# Reading a Nanobody Interface on a Carrier Domain, Edit by Edit

The target is a carrier domain-containing protein from Actinomycetes, possibly one domain of a longer protein. The binder is a nanobody.

Target sequence: MTTKHLTQRQVRTWMVRRVAELLKVAPEAVSPQAVFGELGLSSLQAVQLAAELEEFTGRQISATVVYEYPTIEEAAAYAAGA

Starting nanobody sequence: QVQLQESGGGLVQAGGSLRLSCATSTHITDGMYIAWFRQAPGKEREFVAVLVLRGGREDYANSVKNRFTISRDNAKNTVYLQMNSLKPEDTAVYYCAALERTRSSGRGVITINWGQGTQVTVSS

The predicted pose of the binder on its target:
Amino acid sequence: MTTKHLTQRQVRTWMVRRVAELLKVAPEAVSPQAVFGELGLSSLQAVQLAAELEEFTGRQISATVVYEYPTIEEAAAYAAGA
Amino acid sequence: QVQLQESGGGLVQAGGSLRLSCATSTHITDGMYIAWFRQAPGKEREFVAVLVLRGGREDYANSVKNRFTISRDNAKNTVYLQMNSLKPEDTAVYYCAALERTRSSGRGVITINWGQGTQVTVSS
């Protein structure tokens, strides 16, 4: 697995876009500070997002990451290694 | 894409054990994640366990940690869910799913292929 050199801002931007796609809303409607449950992610979408985050960053990401780091900002900081 | 067939469900008393199998129609590659989800009546599907085939990492929902174990056969075409210390709350249809990156996406998008499901009923 190849770890990419990504900043928290890069991961956050990617996550906003991907969450918007999963929820079928505009990226502007996805606040990085909102709790994932408030955004409307299902358990299935959360696992899908975790797997995609792992593929995007090249880091090992738990399938339960959205419960451990419940906002995009926090999950992005974790995934970027901050 | 890959086809999945679950088996091993049934009726069991609380405290008992079952092993579910997920057979795949094609070779399981290290780029895949094989997961189990379950759906109780009136509820959404919920995550149970996942096996990340690259490196063999396992992750579990908190509700099943230390009771359920995901594994694969050395033959590489079957993934198992060993369910011990079963509770009535574990009653659900259990689905296996293959999560894999689509070749044409290029953006880390994961697609999900579902099996048909196998019923697990835990009586008190």

Residues are numbered straight along each chain as shown, not by an antibody scheme. Whether an edit strengthens, weakens or leaves binding unchanged is judged by computation, and the structures are computed too; nothing here is measured.

Carrier domains typically ferry chemical groups on a flexible arm attached to a conserved serine. The site on this one mixes two characters. Its helices offer a nonpolar patch (Leu44, Val47, Ala51) and a run of acidic residues (Glu21, Glu52, Glu54, Glu55), with Arg18 close to Glu21. Loop residues Gln60 to Thr64 form another edge.

In the starting model, the binder's framework residues Phe37, Phe47 and Trp114 cover the nonpolar patch. From CDR1, Tyr33 reaches the target's Glu54 and Glu55. From CDR2, Arg57 pairs with Glu54 while Asp59 meets Ser62 and Ala63. CDR3 lies along the helices, with Ile110 and Ile112 among its contacts. The starting design is the first template, and each edit is made on the template of the moment.

## 1. Arginine in place of Val109

With arginine in place of Val109, in CDR3, the binder is expected to bind far more tightly. The edit is carried forward, so the template now has Arg109. Val109 rests against the target's Arg18. Arg109 still does, despite the like charges, and also forms a salt bridge with the target's Glu21. That new pairing of opposite charges probably outweighs the repulsion from Arg18.

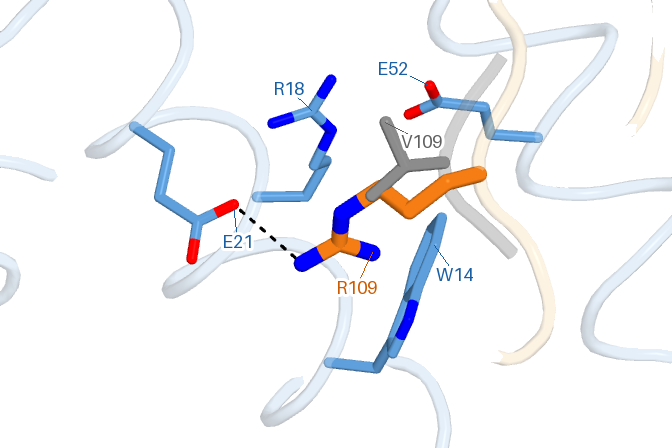
Arginine in place of Val109, near the target's Trp14, Arg18, Glu21 and Glu52; the old side chain is gray, the new one orange and the target's residues blue. Dashes in these pictures mark polar contacts in a single prediction; the text goes by what most predictions agree on, which may be fewer bonds.

## 2. Glutamate in place of Leu99

Glutamate in place of Leu99, also in CDR3, was evaluated for its effect on binding to the target, and the predicted call is strongly unfavorable. The template stays as it was. Leu99 makes only slight contact with the target's Val47 and Ala51. The variant's modelled pose is too uncertain to supply new contacts, but a charged side chain is likely a poor match for these nonpolar neighbors.

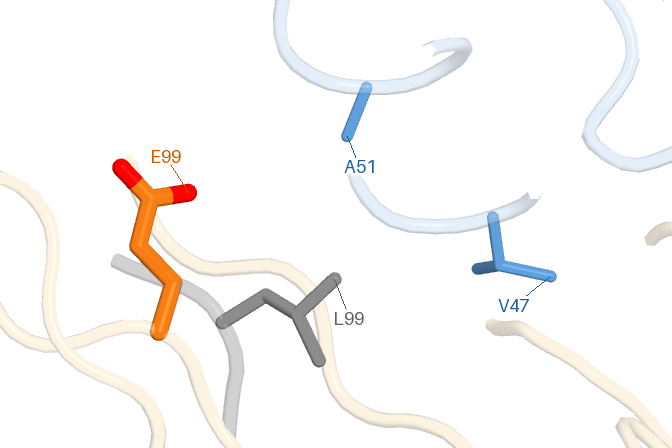
Glutamate in place of Leu99, laid onto the earlier design's pose, with the target's Val47 and Ala51.

## 3. Valine in place of Gly108

Valine in place of Gly108, in CDR3, appears inconsequential for predicted binding, and the template is kept. Gly108 lightly touches the target's Trp14, Glu52 and Glu55. Val108 rests more fully against Glu52, Glu55 and Phe56, and the binder's Ile112 gains contact with the target's Leu44. The contacts alone do not explain why this extra packing brings no predicted gain.

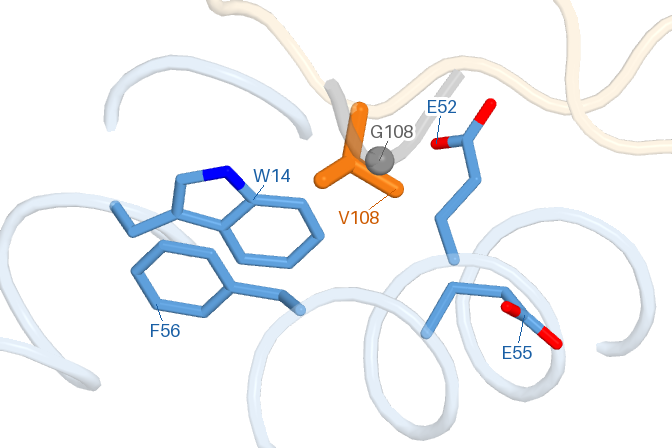
Valine in place of Gly108, with the target's Trp14, Glu52, Glu55 and Phe56.

## 4. Phenylalanine in place of Ile110

Benchmarked against the template, the variant with phenylalanine in place of Ile110, in CDR3, ranks far lower for predicted binding and is set aside. Ile110 packs against the target's Ala51, Glu52 and Glu55, while its backbone hydrogen-bonds to Gln48 and Glu52. Phe110 keeps those backbone bonds but loses the packing on Glu55. Elsewhere, the binder's Tyr33 loses its hydrogen bond to Glu55 and its packing there, although Arg45 gains a backbone hydrogen bond to the target's Ser43. The bulkier ring may disturb its surroundings.

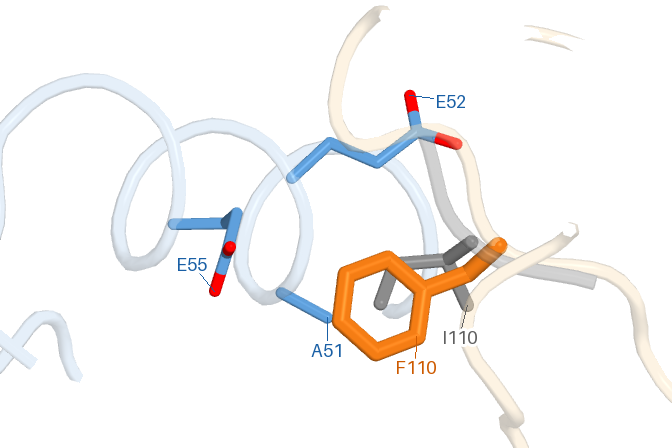
Phenylalanine in place of Ile110, with the target's Ala51, Glu52 and Glu55.

## 5. Valine in place of Ile112

With valine in place of Ile112, in CDR3, the binder is expected to bind less tightly, so the template does not change. Ile112 packs against the target's Gln48; Val112 packs against Leu44 instead. The binder's Tyr33 also loses its packing on the target's Glu55. Valine is nonpolar too, but smaller, and may fill this part of the interface less well.

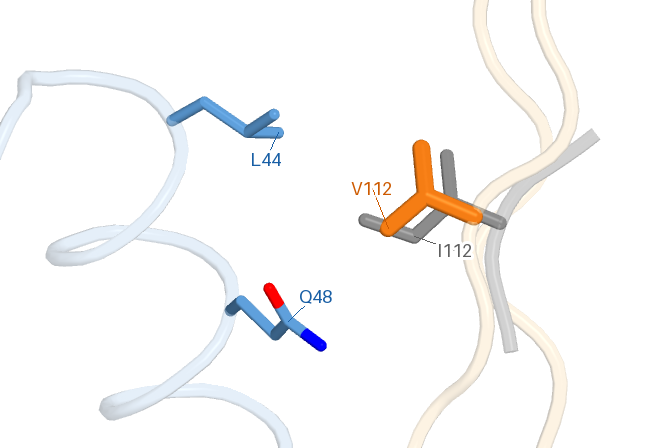
Valine in place of Ile112, with the target's Leu44 and Gln48.

## 6. Asparagine in place of Arg57

Asparagine in place of Arg57, in CDR2, was evaluated for its effect on binding to the target, and the predicted call is strongly unfavorable. The edit is dropped. Arg57 forms a salt bridge with the target's Glu54, packs on Gln60 and hydrogen-bonds to the backbone of Ile61. Asn57 retains only a hydrogen bond to Gln60. Being shorter and uncharged, asparagine cannot replace the salt bridge, which likely accounts for much of the predicted loss.

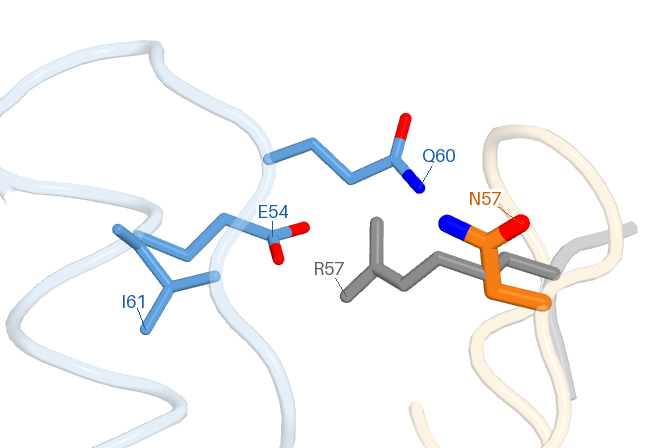
Asparagine in place of Arg57, with the target's Glu54, Gln60 and Ile61.

## 7. Tyrosine in place of Ile110

Tyrosine in place of Ile110 appears highly detrimental to predicted binding, and the template keeps its isoleucine. Tyr110 preserves the packing on the target's Ala51, Glu52 and Glu55 and the backbone hydrogen bonds to Gln48 and Glu52. It even adds a hydrogen bond to Glu55. But the binder's Tyr33 loses its own hydrogen bond and packing at Glu55, while Arg45 gains a backbone hydrogen bond to Ser43. As with phenylalanine here, the large aromatic side chain may be too big for the spot.

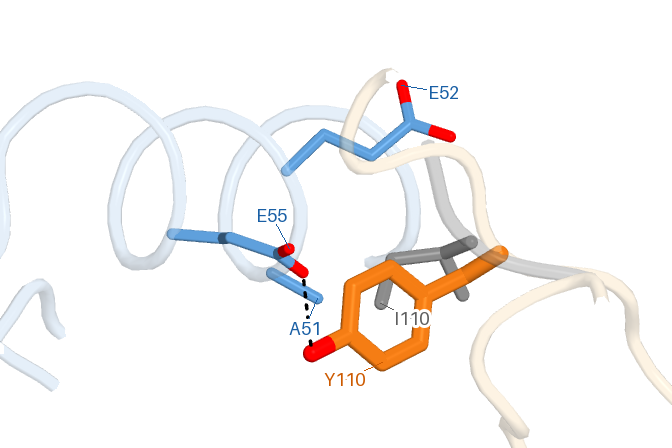
Tyrosine in place of Ile110, with the target's Ala51, Glu52 and Glu55.

## 8. Arginine in place of Gly108

Benchmarked against the template, the variant with arginine in place of Gly108 ranks far lower for predicted binding and goes no further. Arg108 makes only slight contact with the target's Glu55, and the binder's Tyr33 loses its packing on that same residue. The neighboring Arg107 does gain a salt bridge with Glu21. Opposite charges nearby are evidently no guarantee of a pairing, and the much larger side chain may fit poorly where glycine sat.

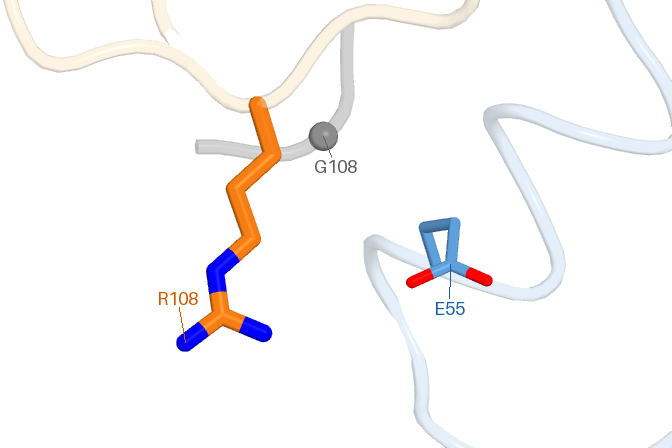
Arginine in place of Gly108, with the target's Glu55.

## 9. Phenylalanine in place of Tyr33

With phenylalanine in place of Tyr33, in CDR1, the binder is expected to bind less tightly, and the template stands. Tyr33 packs against the target's Ala51, Glu54 and Glu55 and hydrogen-bonds to both glutamates. Phe33 keeps only packing on Glu54. The edit removes just the hydroxyl group, so the predicted loss plausibly reflects the missing polar contacts with an acidic surface.

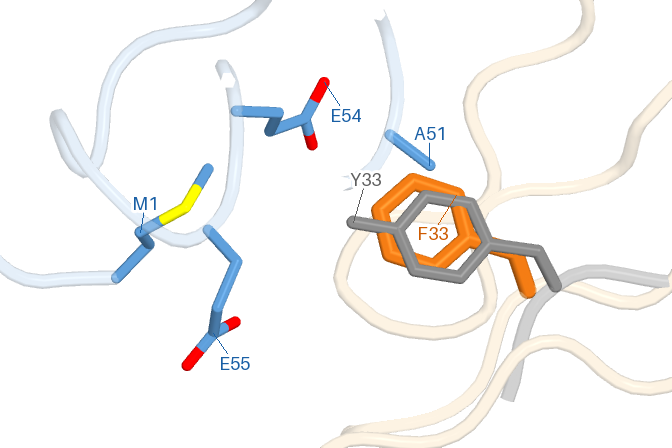
Phenylalanine in place of Tyr33, with the target's Met1, Ala51, Glu54 and Glu55.

## 10. Threonine in place of Ile112

Threonine in place of Ile112 was evaluated for its effect on binding to the target, and the predicted call is strongly unfavorable. Isoleucine stays in the template. Thr112 exchanges packing on the target's Gln48 for a hydrogen bond to it. Elsewhere, the binder's Tyr33 loses packing on Glu55, and Asp59 loses packing on Ala63. The new hydrogen bond probably does not make up for the smaller nonpolar surface.

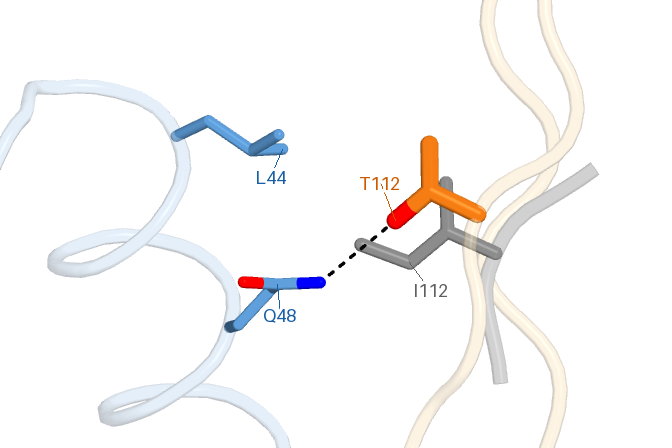
Threonine in place of Ile112, with the target's Leu44 and Gln48.

## 11. Arginine in place of Tyr33

Arginine in place of Tyr33 appears beneficial to predicted binding. The edit is carried forward, and the template now has both Arg33 and Arg109. Tyr33 hydrogen-bonds to the target's Glu54 and Glu55; Arg33 forms salt bridges with both. It still packs on Ala51 and Glu55, though no longer on Glu54. A positive charge facing a pair of glutamates is a likely reason for the improvement.

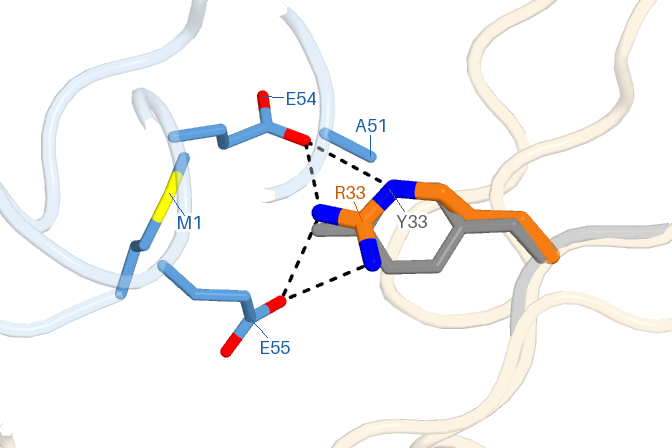
Arginine in place of Tyr33, with the target's Met1, Ala51, Glu54 and Glu55.

## 12. Glutamate in place of Ile110

Benchmarked against the new template, the variant with glutamate in place of Ile110 ranks far lower for predicted binding and is not kept. Glu110 still packs on the target's Ala51 and Glu52, but the backbone hydrogen bond to Gln48 is gone, leaving the one to Glu52. Gains elsewhere, a salt bridge from Arg107 to Glu21 and packing of Ile112 on Leu44, do not rescue it. A negative charge beside the target's glutamates is probably repelled.

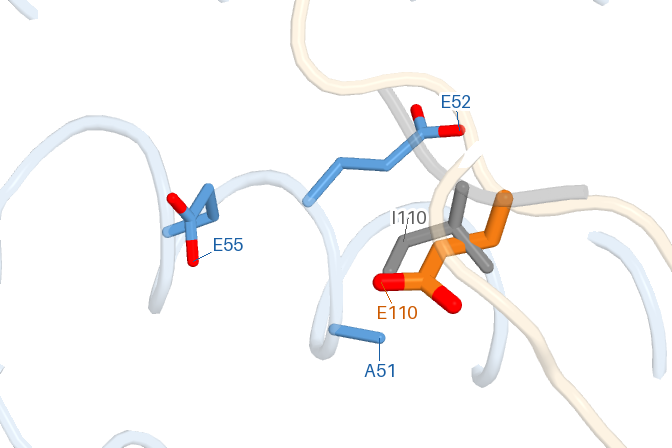
Glutamate in place of Ile110, with the target's Ala51, Glu52 and Glu55.

## 13. Glycine in place of Arg107

With glycine in place of Arg107, in CDR3, the binder is expected to bind about as tightly, and the template is unchanged. Arg107 has only slight contact with the target's Trp14 and Phe56, while Gly107 makes a backbone hydrogen bond to Trp14. The arginine side chain appears to contribute little here, so its removal plausibly costs little.

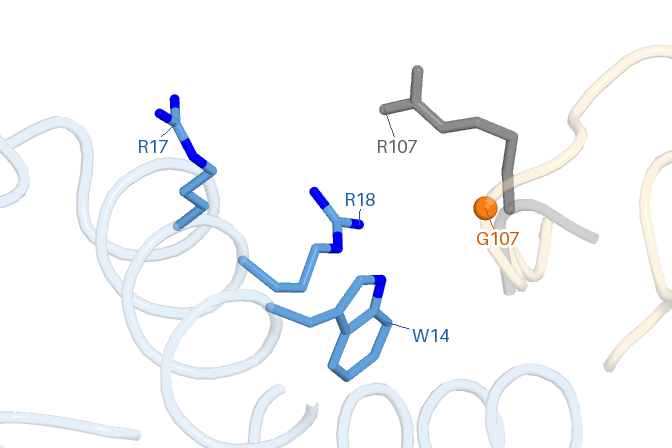
Glycine in place of Arg107, with the target's Trp14, Arg17 and Arg18.

## 14. Methionine in place of Arg57

Methionine in place of Arg57 was evaluated for its effect on binding to the target, and the predicted call is unfavorable. Arginine remains in the template. Met57 packs on the target's Gln60 but gives up the salt bridge with Glu54 and the hydrogen bond to the backbone of Ile61. Methionine is long but uncharged, which suggests that length alone is not enough at this position.

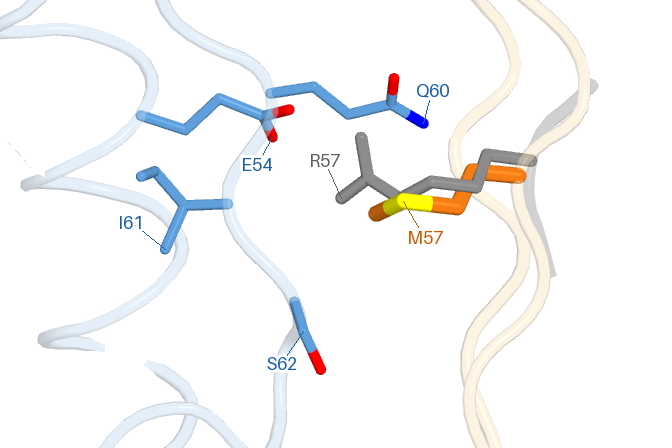
Methionine in place of Arg57, with the target's Glu54, Gln60, Ile61 and Ser62.

## 15. Glutamate in place of Asp59

Glutamate in place of Asp59, in CDR2, appears inconsequential for predicted binding, and the template is retained. Asp59 packs on the target's Ser62 and Ala63 and hydrogen-bonds to the backbone of Ala63. Glu59 does all of this and adds a hydrogen bond to Ser62. The two side chains carry the same charge and differ little in size, in keeping with the small predicted effect.

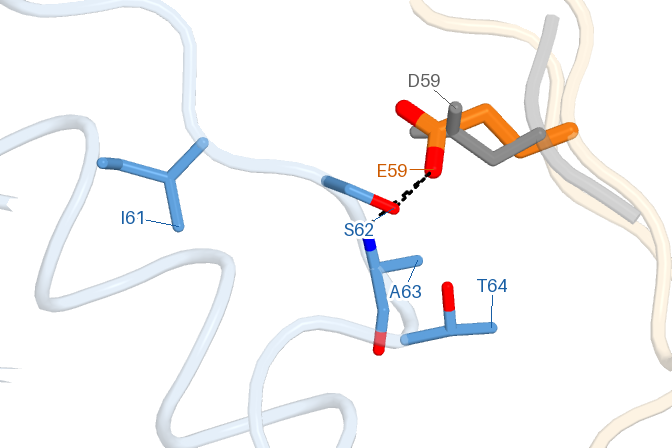
Glutamate in place of Asp59, with the target's Ile61, Ser62, Ala63 and Thr64.

## 16. Phenylalanine in place of Asp59

Benchmarked against the template, the variant with phenylalanine in place of Asp59 ranks about equally for predicted binding, and it is not adopted. Phe59 still packs on the target's Ser62 and Ala63 but loses the hydrogen bond to the backbone of Ala63. The binder's Phe47 also loses packing on Ala63, and Arg57 its hydrogen bond to the backbone of Ile61. These losses would suggest a penalty, so the contacts do not explain the even result.

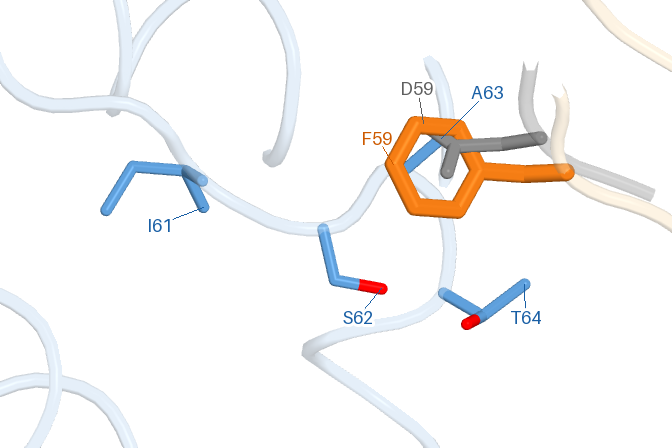
Phenylalanine in place of Asp59, with the target's Ile61, Ser62, Ala63 and Thr64.

## 17. Valine in place of Gly108, on the newer template

With valine in place of Gly108, now tried alongside Arg33, the binder is expected to bind about as tightly as the template, which stays in place. Val108 packs on the target's Glu55, and the binder's Ile112 gains packing on Leu44. As on the earlier template, the added nonpolar contact brings no clear predicted benefit.

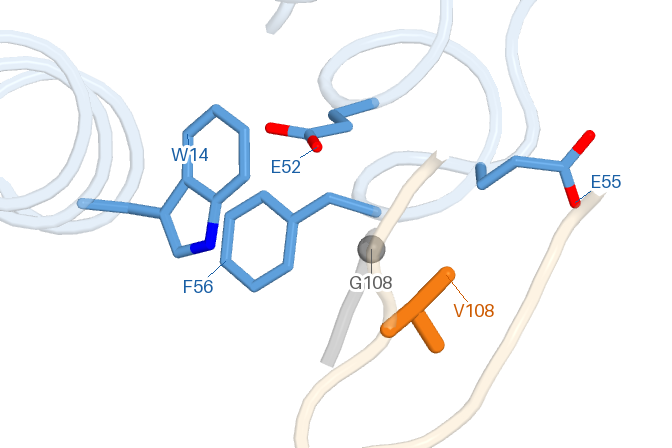
Valine in place of Gly108 on the template with Arg33, with the target's Trp14, Glu52, Glu55 and Phe56.

## 18. Aspartate in place of Gly108

Aspartate in place of Gly108 was evaluated for its effect on binding to the target, and the predicted call is neutral. The template keeps its glycine. Asp108 places a negative charge near the target's Glu55, which should be unfavorable. Meanwhile, the binder's Arg107 gains a salt bridge with Glu21, and Ile112 gains packing on Leu44. These effects may roughly cancel.

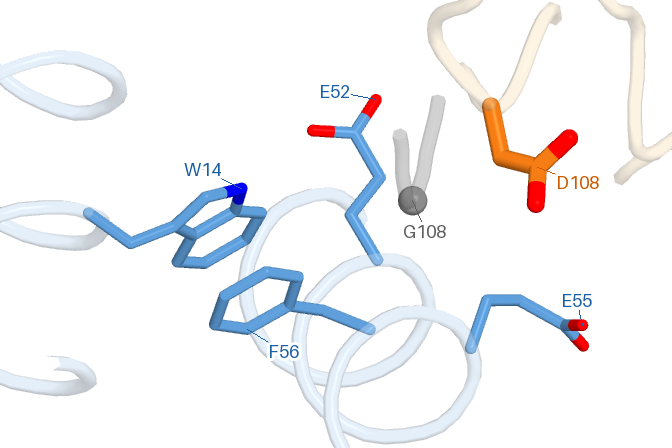
Aspartate in place of Gly108, with the target's Trp14, Glu52, Glu55 and Phe56.

## The overall best design

The best design is the starting nanobody with arginine in place of Val109 and arginine in place of Tyr33. It is predicted to bind far more tightly than the start, and its modelled interface is confident.

Final nanobody sequence: QVQLQESGGGLVQAGGSLRLSCATSTHITDGMRIAWFRQAPGKEREFVAVLVLRGGREDYANSVKNRFTISRDNAKNTVYLQMNSLKPEDTAVYYCAALERTRSSGRGRITINWGQGTQVTVSS

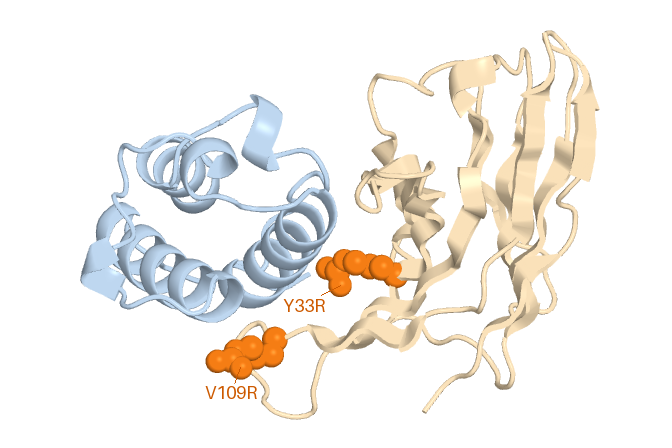
The whole final complex, with the target pale blue, the binder pale orange and the side chains that differ from the start shown as orange spheres.

## What this target wants from a binder

The predictions favor positive charge where the binder faces the target's glutamates, provided the side chain can pair with them. At position 33, arginine ranks above tyrosine, and tyrosine above phenylalanine, matching the order from salt bridges to hydrogen bonds to neither. At position 57, arginine is favored over both asparagine and methionine, neither of which can pair with Glu54. At position 109, arginine is strongly favored over valine, apparently through Glu21, though no other replacement was tried there.

Charge is not a universal remedy. Arginine at position 108 is predicted to be harmful, while glycine, valine and aspartate rank about equally; arginine was tried only before Arg33 was in place.

The middle of CDR3 calls for nonpolar side chains of the right size. Isoleucine is favored at position 110 over phenylalanine, tyrosine and glutamate, so both aromatic bulk and negative charge are best avoided there. It is also favored at position 112, where valine ranks lower and threonine lower still. Glutamate at position 99 looks like one to avoid, though the uncertain pose obscures the reason.

Positions 59 and 107 look more forgiving of the edits tried, which makes them reasonable places to vary other properties. The framework residues Phe37, Phe47 and Trp114 cover the target's nonpolar patch in the model, but no edit tests them, so their importance remains an inference from contacts alone.